Designing an antibody Fv against the MGS-like domain of carbamoyl phosphate synthase

A lone phenylalanine was the only aromatic residue in the target site, a patch of helices and loops otherwise dominated by charged side chains. The target was the MGS-like domain of the carbamoyl phosphate synthase large chain from Streptococcus pneumoniae serotype 4, and the binder was an antibody Fv of 223 residues. All structures and binding effects described here were predicted by computation, and none was measured in a laboratory.

Target sequence: LHLPTFGNVVFTIADDAKEEALNLARRFQNIGYGILATEGTAAFFASHGLQAQPVGKIGDDDKDIPSFVRKGRIQAIINTVGTKRTADEDGEQIRRSAIEHGVPLFTALDTANAMLKVLESRSFVTEAI

Starting design: VH: QVQLQESGPGLVKPSETLSLTCTVSGFSVNEYDVHWVRQAPGKGLEWLGVIYDDGGTEYNTPFTSRLTISVDTSKNQFSLKLSSVTAADTAVYYCARTYKRALGHWGQGTLVTVSS VL: EIVLTQSPDFQSVTPKEKVTITCRASQSVFKLLHWYQQKPDQSPKLLIKHISELESGIPSRFSGSGSGTDFTLTINSLEAEDAATYYCQQSDSRPLTFGQGTKLEIK

Binder residues are marked VH or VL and numbered sequentially along each chain, without an antibody numbering scheme. In the starting model, VH D33, D53 and D54 formed salt bridges with a basic patch made of target K71 and R73. CDR-H3 lay against the acidic target loop running from G59 to D64, while VL F30 rested on the helix bearing target E89, E92, Q93 and R96. Each mutant was made from the current lead, meaning the best design up to that point, and compared with it.

1. The predicted binding call for VH D53W against the target was a loss. The original aspartate in CDR-H2 had formed salt bridges with target K71 and R73, which a neutral tryptophan could not reproduce. The mutant could not be placed reliably on the target, so lost charge pairing and poorly accommodated bulk both remained possible causes. The starting design stayed the current lead.

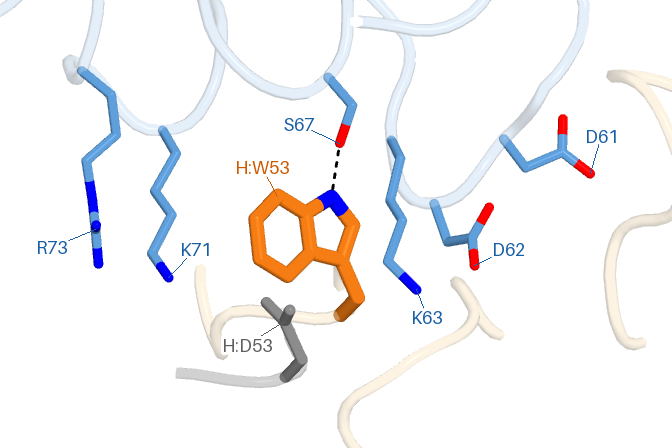
VH D53W is shown with the old side chain in gray, the new one in orange, and target residues, including D62, K63, K71 and R73, in blue. These views use one predicted model apiece and draw its polar contacts as dashes; the description keeps to bonds found in a majority of the models.

2. In our computational screen, VH D53G was predicted to weaken binding. Glycine removed the carboxylate that had paired with target K71 and R73, and no dependable binding geometry emerged. Since this replacement added no bulk, the result suggested that the salt bridges were useful, although a more flexible loop may also have contributed. The aspartate was kept.

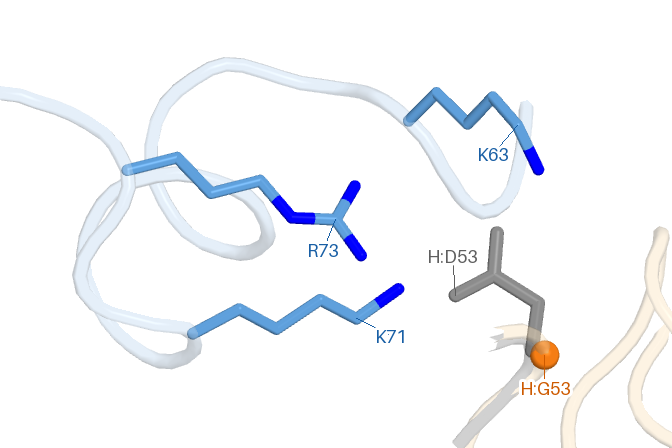
VH D53G is laid onto the earlier design's pose, beside target K63, K71 and R73.

3. In this binder, VH Y52V reduced predicted binding. The CDR-H2 tyrosine had rested against target K71, whereas the valine mutant gave no trustworthy model of the complex. A short, branched hydrocarbon may have surrendered that contact while offering nothing to attract the lysine's charge. The replacement was dropped.

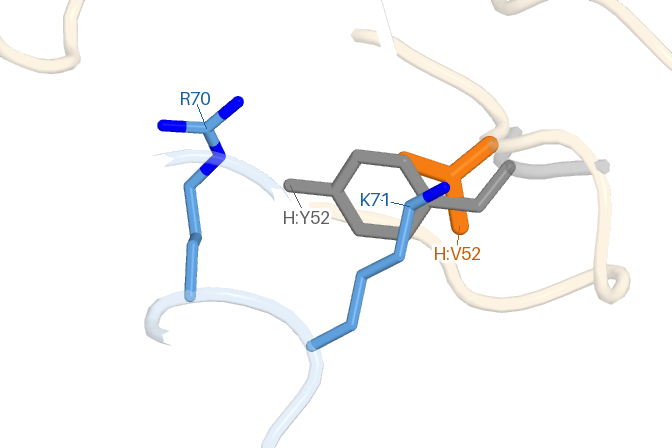
VH Y52V is shown with target R70 and K71.

4. Grafting VH D54R onto the current lead left its modelled grip on the target about the same. This CDR-H2 aspartate had both touched target R73 and formed a salt bridge with it. Arginine kept the contact but brought two positive charges together. Tolerance of such a reversal suggested that this salt bridge contributed little, as often happens when water can screen a charge pair. The current lead did not change.

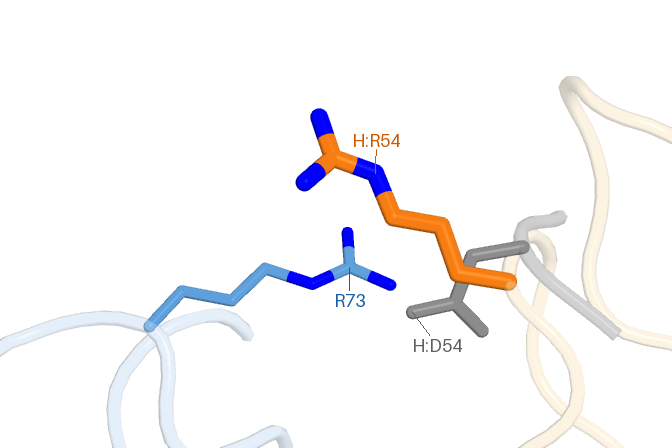
VH D54R is shown beside target R73.

5. For VH G56S, the computed binding call was a loss. This CDR-H2 glycine had made no persistent contact with the target, and the mutant's placement was uncertain, so the contacts did not explain the result. Glycine can adopt backbone angles that strain other residues, and the loop may have needed that freedom. It was retained.

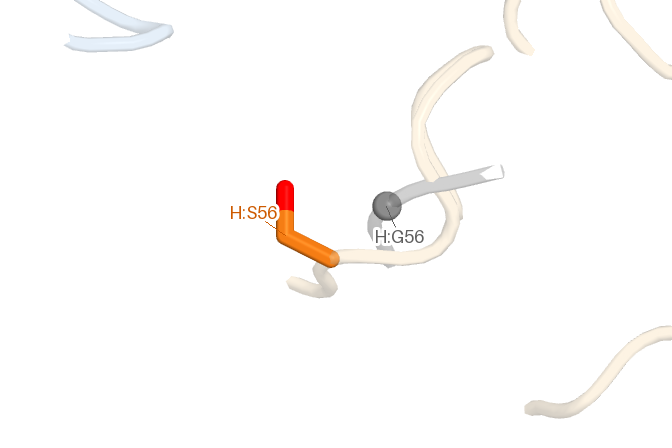
VH G56S is shown with no target residue near enough to be drawn.

6. Our screen predicted that VH E58Y would weaken binding. The glutamate, in CDR-H2, had only grazed target R70, and the tyrosine mutant settled into no convincing arrangement. So faint a contact hardly accounted for the loss. One possibility was that the acid helped through longer-range attraction to the basic patch. The replacement was not carried forward.

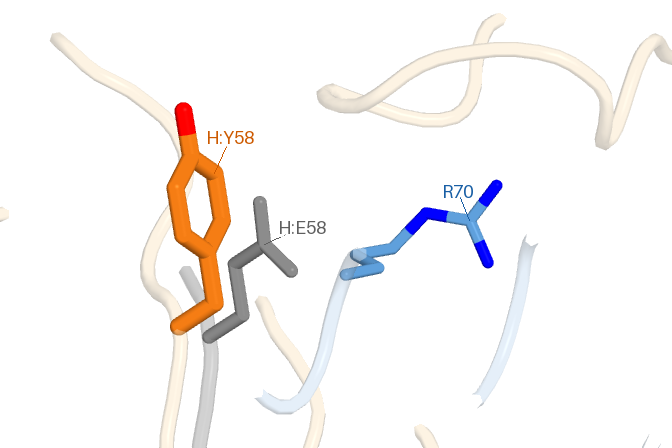
VH E58Y is shown beside target R70.

7. In this binder, VL S93I lowered the expected binding. The CDR-L3 serine had sat at the edge of the interface, just brushing target R96, and no reliable complex was obtained with isoleucine. A larger, branched, nonpolar side chain may have fitted this polar edge poorly, but the contacts gave no clear cause. The starting design remained the current lead.

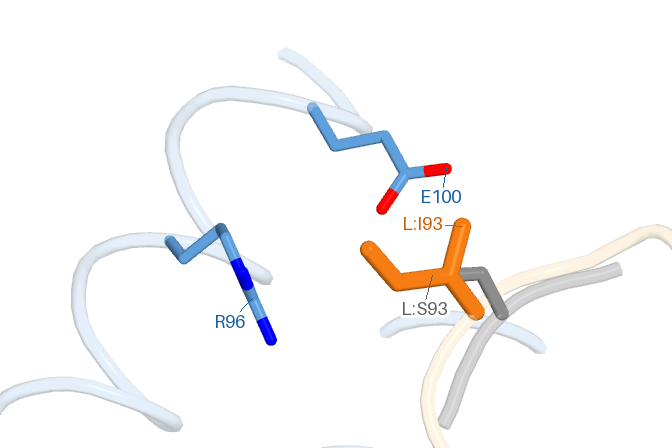
VL S93I is shown with target R96 and E100.

8. Grafting VH Y52D onto the current lead improved its predicted grip on the target. Aspartate lay against target K71, just as tyrosine had, so the contacts alone did not explain the gain. A plausible reading was that a negative charge suited the neighborhood of target R70 and K71. Valine had fared worse here, which argued against smaller size being enough. This mutant became the current lead.

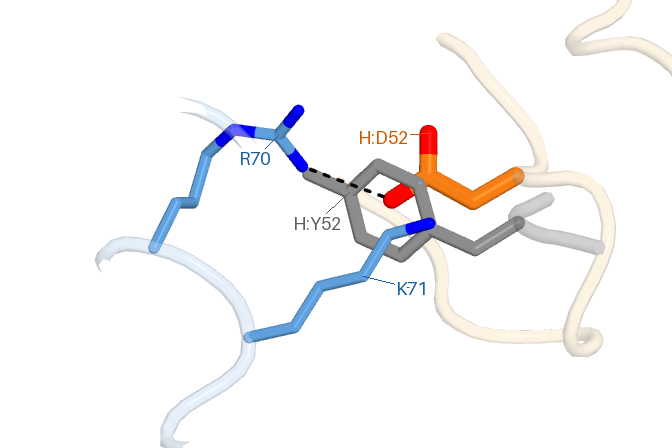
VH Y52D is shown with target R70 and K71.

9. The predicted binding call for VL F30G was essentially no change. The CDR-L1 phenylalanine had covered target E89, E92, Q93 and R96, while glycine scarcely reached Q93. The backbone of VL V29 gained a hydrogen bond to target Q93, and that of VL S28 lost one to target R96. The ring may have contributed less than its broad footprint implied, or the loop may have adjusted to compensate. The phenylalanine stayed.

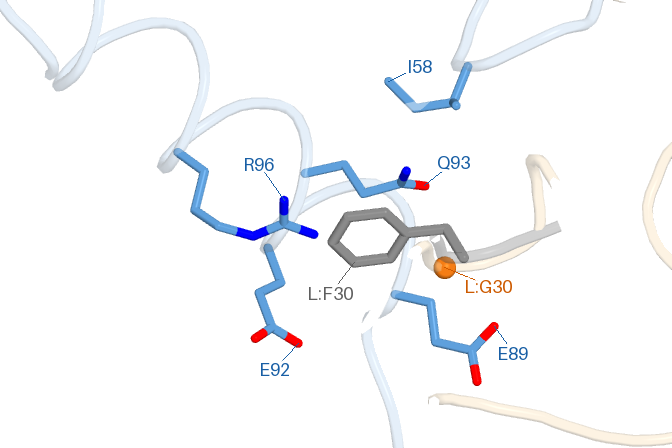
VL F30G is shown with target I58, E89, E92, Q93 and R96.

10. In the computational screen, VH D53L was predicted to weaken binding. In the current lead, this aspartate formed salt bridges with target K63 and K71. Leucine is similar in shape but carries no charge, and its mutant could not be positioned with confidence. It probably gave up both ion pairs without making enough nonpolar contact to repay them, and it was set aside.

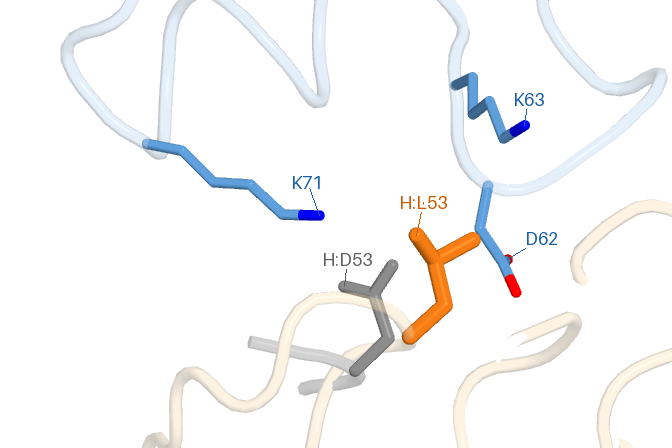
VH D53L is shown with target D62, K63 and K71.

11. In this binder, VL R94D did not appreciably alter computed binding. The CDR-L3 arginine had pressed against target R70 despite their like charges, and aspartate kept the contact without that repulsion. Elsewhere, VH D33 gained a salt bridge with target R70, while VL K31 lost its packing against target I58. These shifts may have cancelled, or the repulsion may have been mild from the outset. The replacement was not adopted.

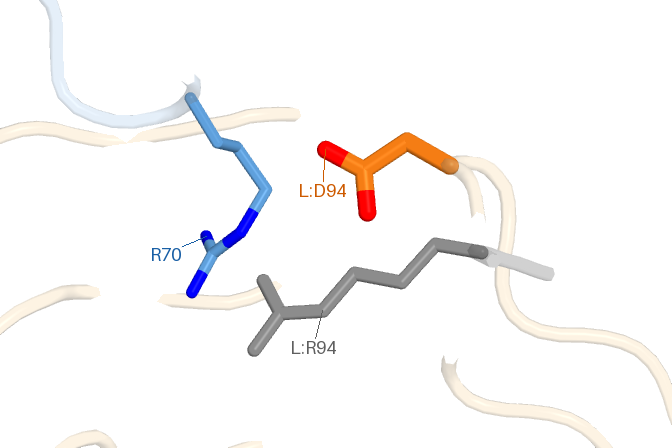
VL R94D is shown beside target R70.

12. Adding VH D54Y to the current lead left its predicted hold on the target about the same. Tyrosine traded the salt bridge with target R73 for packing against the same residue, and VH K100 picked up contact with target D60. Acidic, basic and aromatic side chains had now performed similarly at VH position 54, suggesting a permissive position. The aspartate remained.

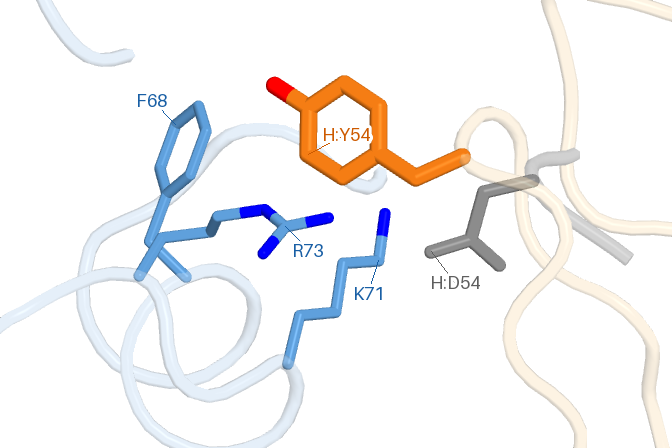
VH D54Y is shown with target F68, K71 and R73.

13. The computed binding call for VH D53W, made this time on the lead carrying VH D52, was a gain. Tryptophan gave up the salt bridges with target K63 and K71, but settled against target D62, K63, F68 and K71 and made a hydrogen bond to S67. Its broad ring suited the phenylalanine and the hydrocarbon stems of the lysines. VH D52 and D54 each gained a salt bridge with target K71, although VL K31 lost its packing against target I58. The same replacement had lost ground in the first mutant, which differed only in having tyrosine at VH position 52. Aspartate there probably took over the charge pairing, left more room for the ring, or both. The design with VH Y52D and D53W became the current lead.

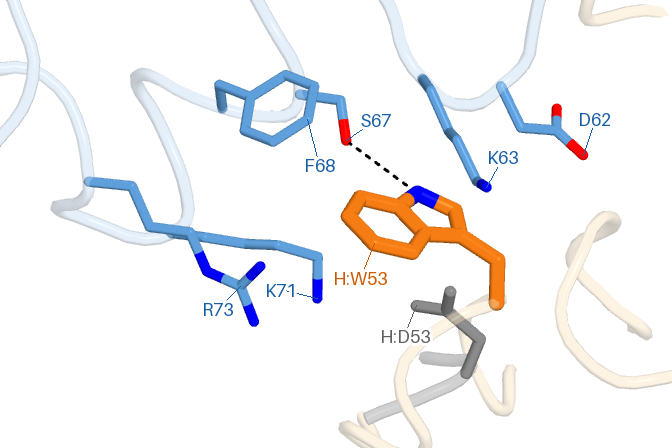
VH D53W is shown with target D62, K63, S67, F68, K71 and R73.

14. In our screen, VL Q27Y was predicted to strengthen binding. The CDR-L1 glutamine had made only glancing contact with target R96, whereas tyrosine packed against it. Aromatic rings often associate well with the flat, positively charged end of arginine, which offered a likely explanation. VL H50 also gained a hydrogen bond to the backbone of target G59, which may have helped. The replacement joined the current lead.

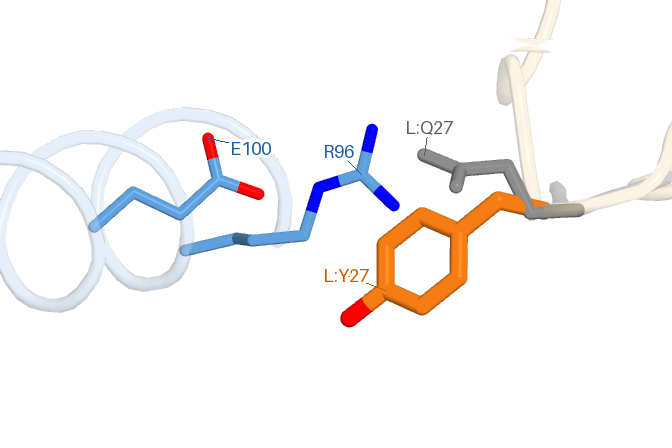
VL Q27Y is shown with target R96 and E100.

15. In this binder, VH D33Q reduced modelled binding. The CDR-H1 aspartate had nestled against target D62 and made a backbone hydrogen bond to it, despite their shared negative charge. Glutamine removed the charge conflict but hardly met D62 at all. In CDR-H3, VH T98 lost its packing against target D62, and VH R101 lost its packing against target G59. The longer side chain apparently disturbed a close fit worth more than the relief from repulsion, and the aspartate was kept.

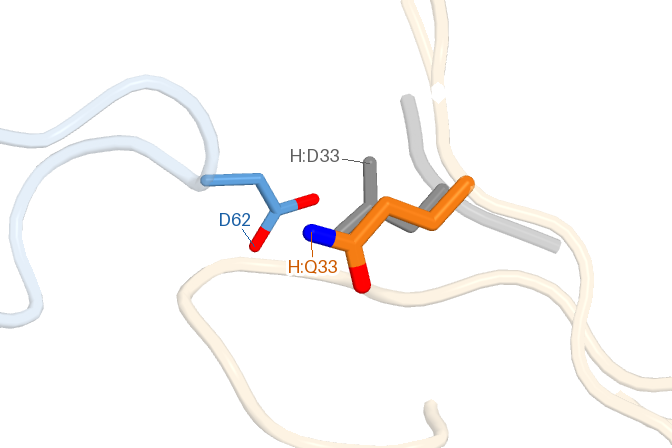
VH D33Q is shown beside target D62.

16. Grafting VH W53D onto the current lead greatly loosened its predicted grip on the target. Aspartate recovered its salt bridges with target K71 and R73, but the ring's packing against target D62, K63, F68 and K71 disappeared. VH D52 and D54 both lost their salt bridges with target K71, and VH D54 also stopped packing against it. A new salt bridge from VH D33 to target K71 did not make up the difference, nor did contacts from VH D54 to target R73 and VH R101 to target D61. The tryptophan therefore seemed both to supply packing and to help position its acidic neighbors, and it was retained.

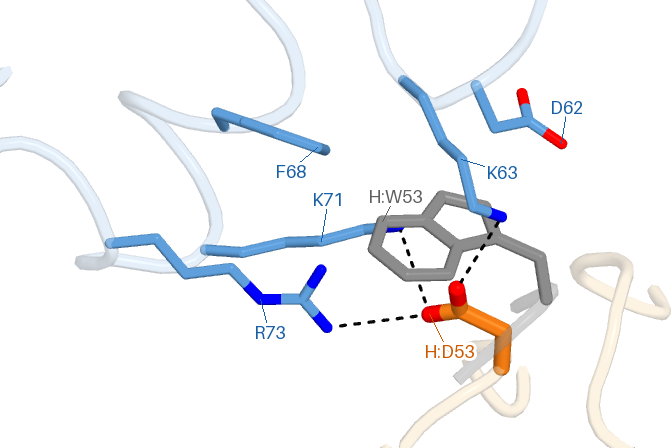
VH W53D is shown with target D62, K63, F68, K71 and R73.

The best design overall was mutant 14, which carried VH Y52D, VH D53W and VL Q27Y. Its predicted binding was far better than that of the starting design, although its interface was modelled with only moderate confidence.

Final design: VH: QVQLQESGPGLVKPSETLSLTCTVSGFSVNEYDVHWVRQAPGKGLEWLGVIDWDGGTEYNTPFTSRLTISVDTSKNQFSLKLSSVTAADTAVYYCARTYKRALGHWGQGTLVTVSS VL: EIVLTQSPDFQSVTPKEKVTITCRASYSVFKLLHWYQQKPDQSPKLLIKHISELESGIPSRFSGSGSGTDFTLTINSLEAEDAATYYCQQSDSRPLTFGQGTKLEIK

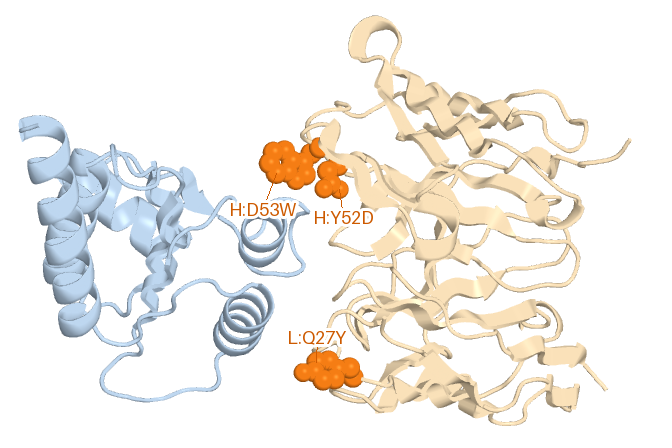
The whole final complex is shown with the target in pale blue, the binder in pale orange, and the side chains that differ from the start as orange spheres.

Taken together, the predictions favored a large aromatic residue flanked by acids in CDR-H2. Tryptophan at VH position 53 covered target F68 and the nearby D62, K63 and K71, while aspartate at VH position 52 paired with target R70 and K71. The tryptophan was favored only with that aspartate beside it. A second anchor lay at target R96, where tyrosine at VL position 27 added packing to a backbone hydrogen bond from VL S28 and a salt bridge from VL D92. The acidic target loop was held by VH D33 and by residues that were never varied, including VH T98 and R101.

VH position 54 and VL positions 30 and 94 tolerated the drastic replacements tried, with no predicted gain. The predictions disfavored valine at VH position 52, glycine or leucine at VH position 53, and especially a return to aspartate there once the tryptophan was established. They also favored leaving VH G56, VH E58 and VL S93 alone, despite their scant contact with the target, and keeping the short, closely fitting VH D33 even beside a like charge.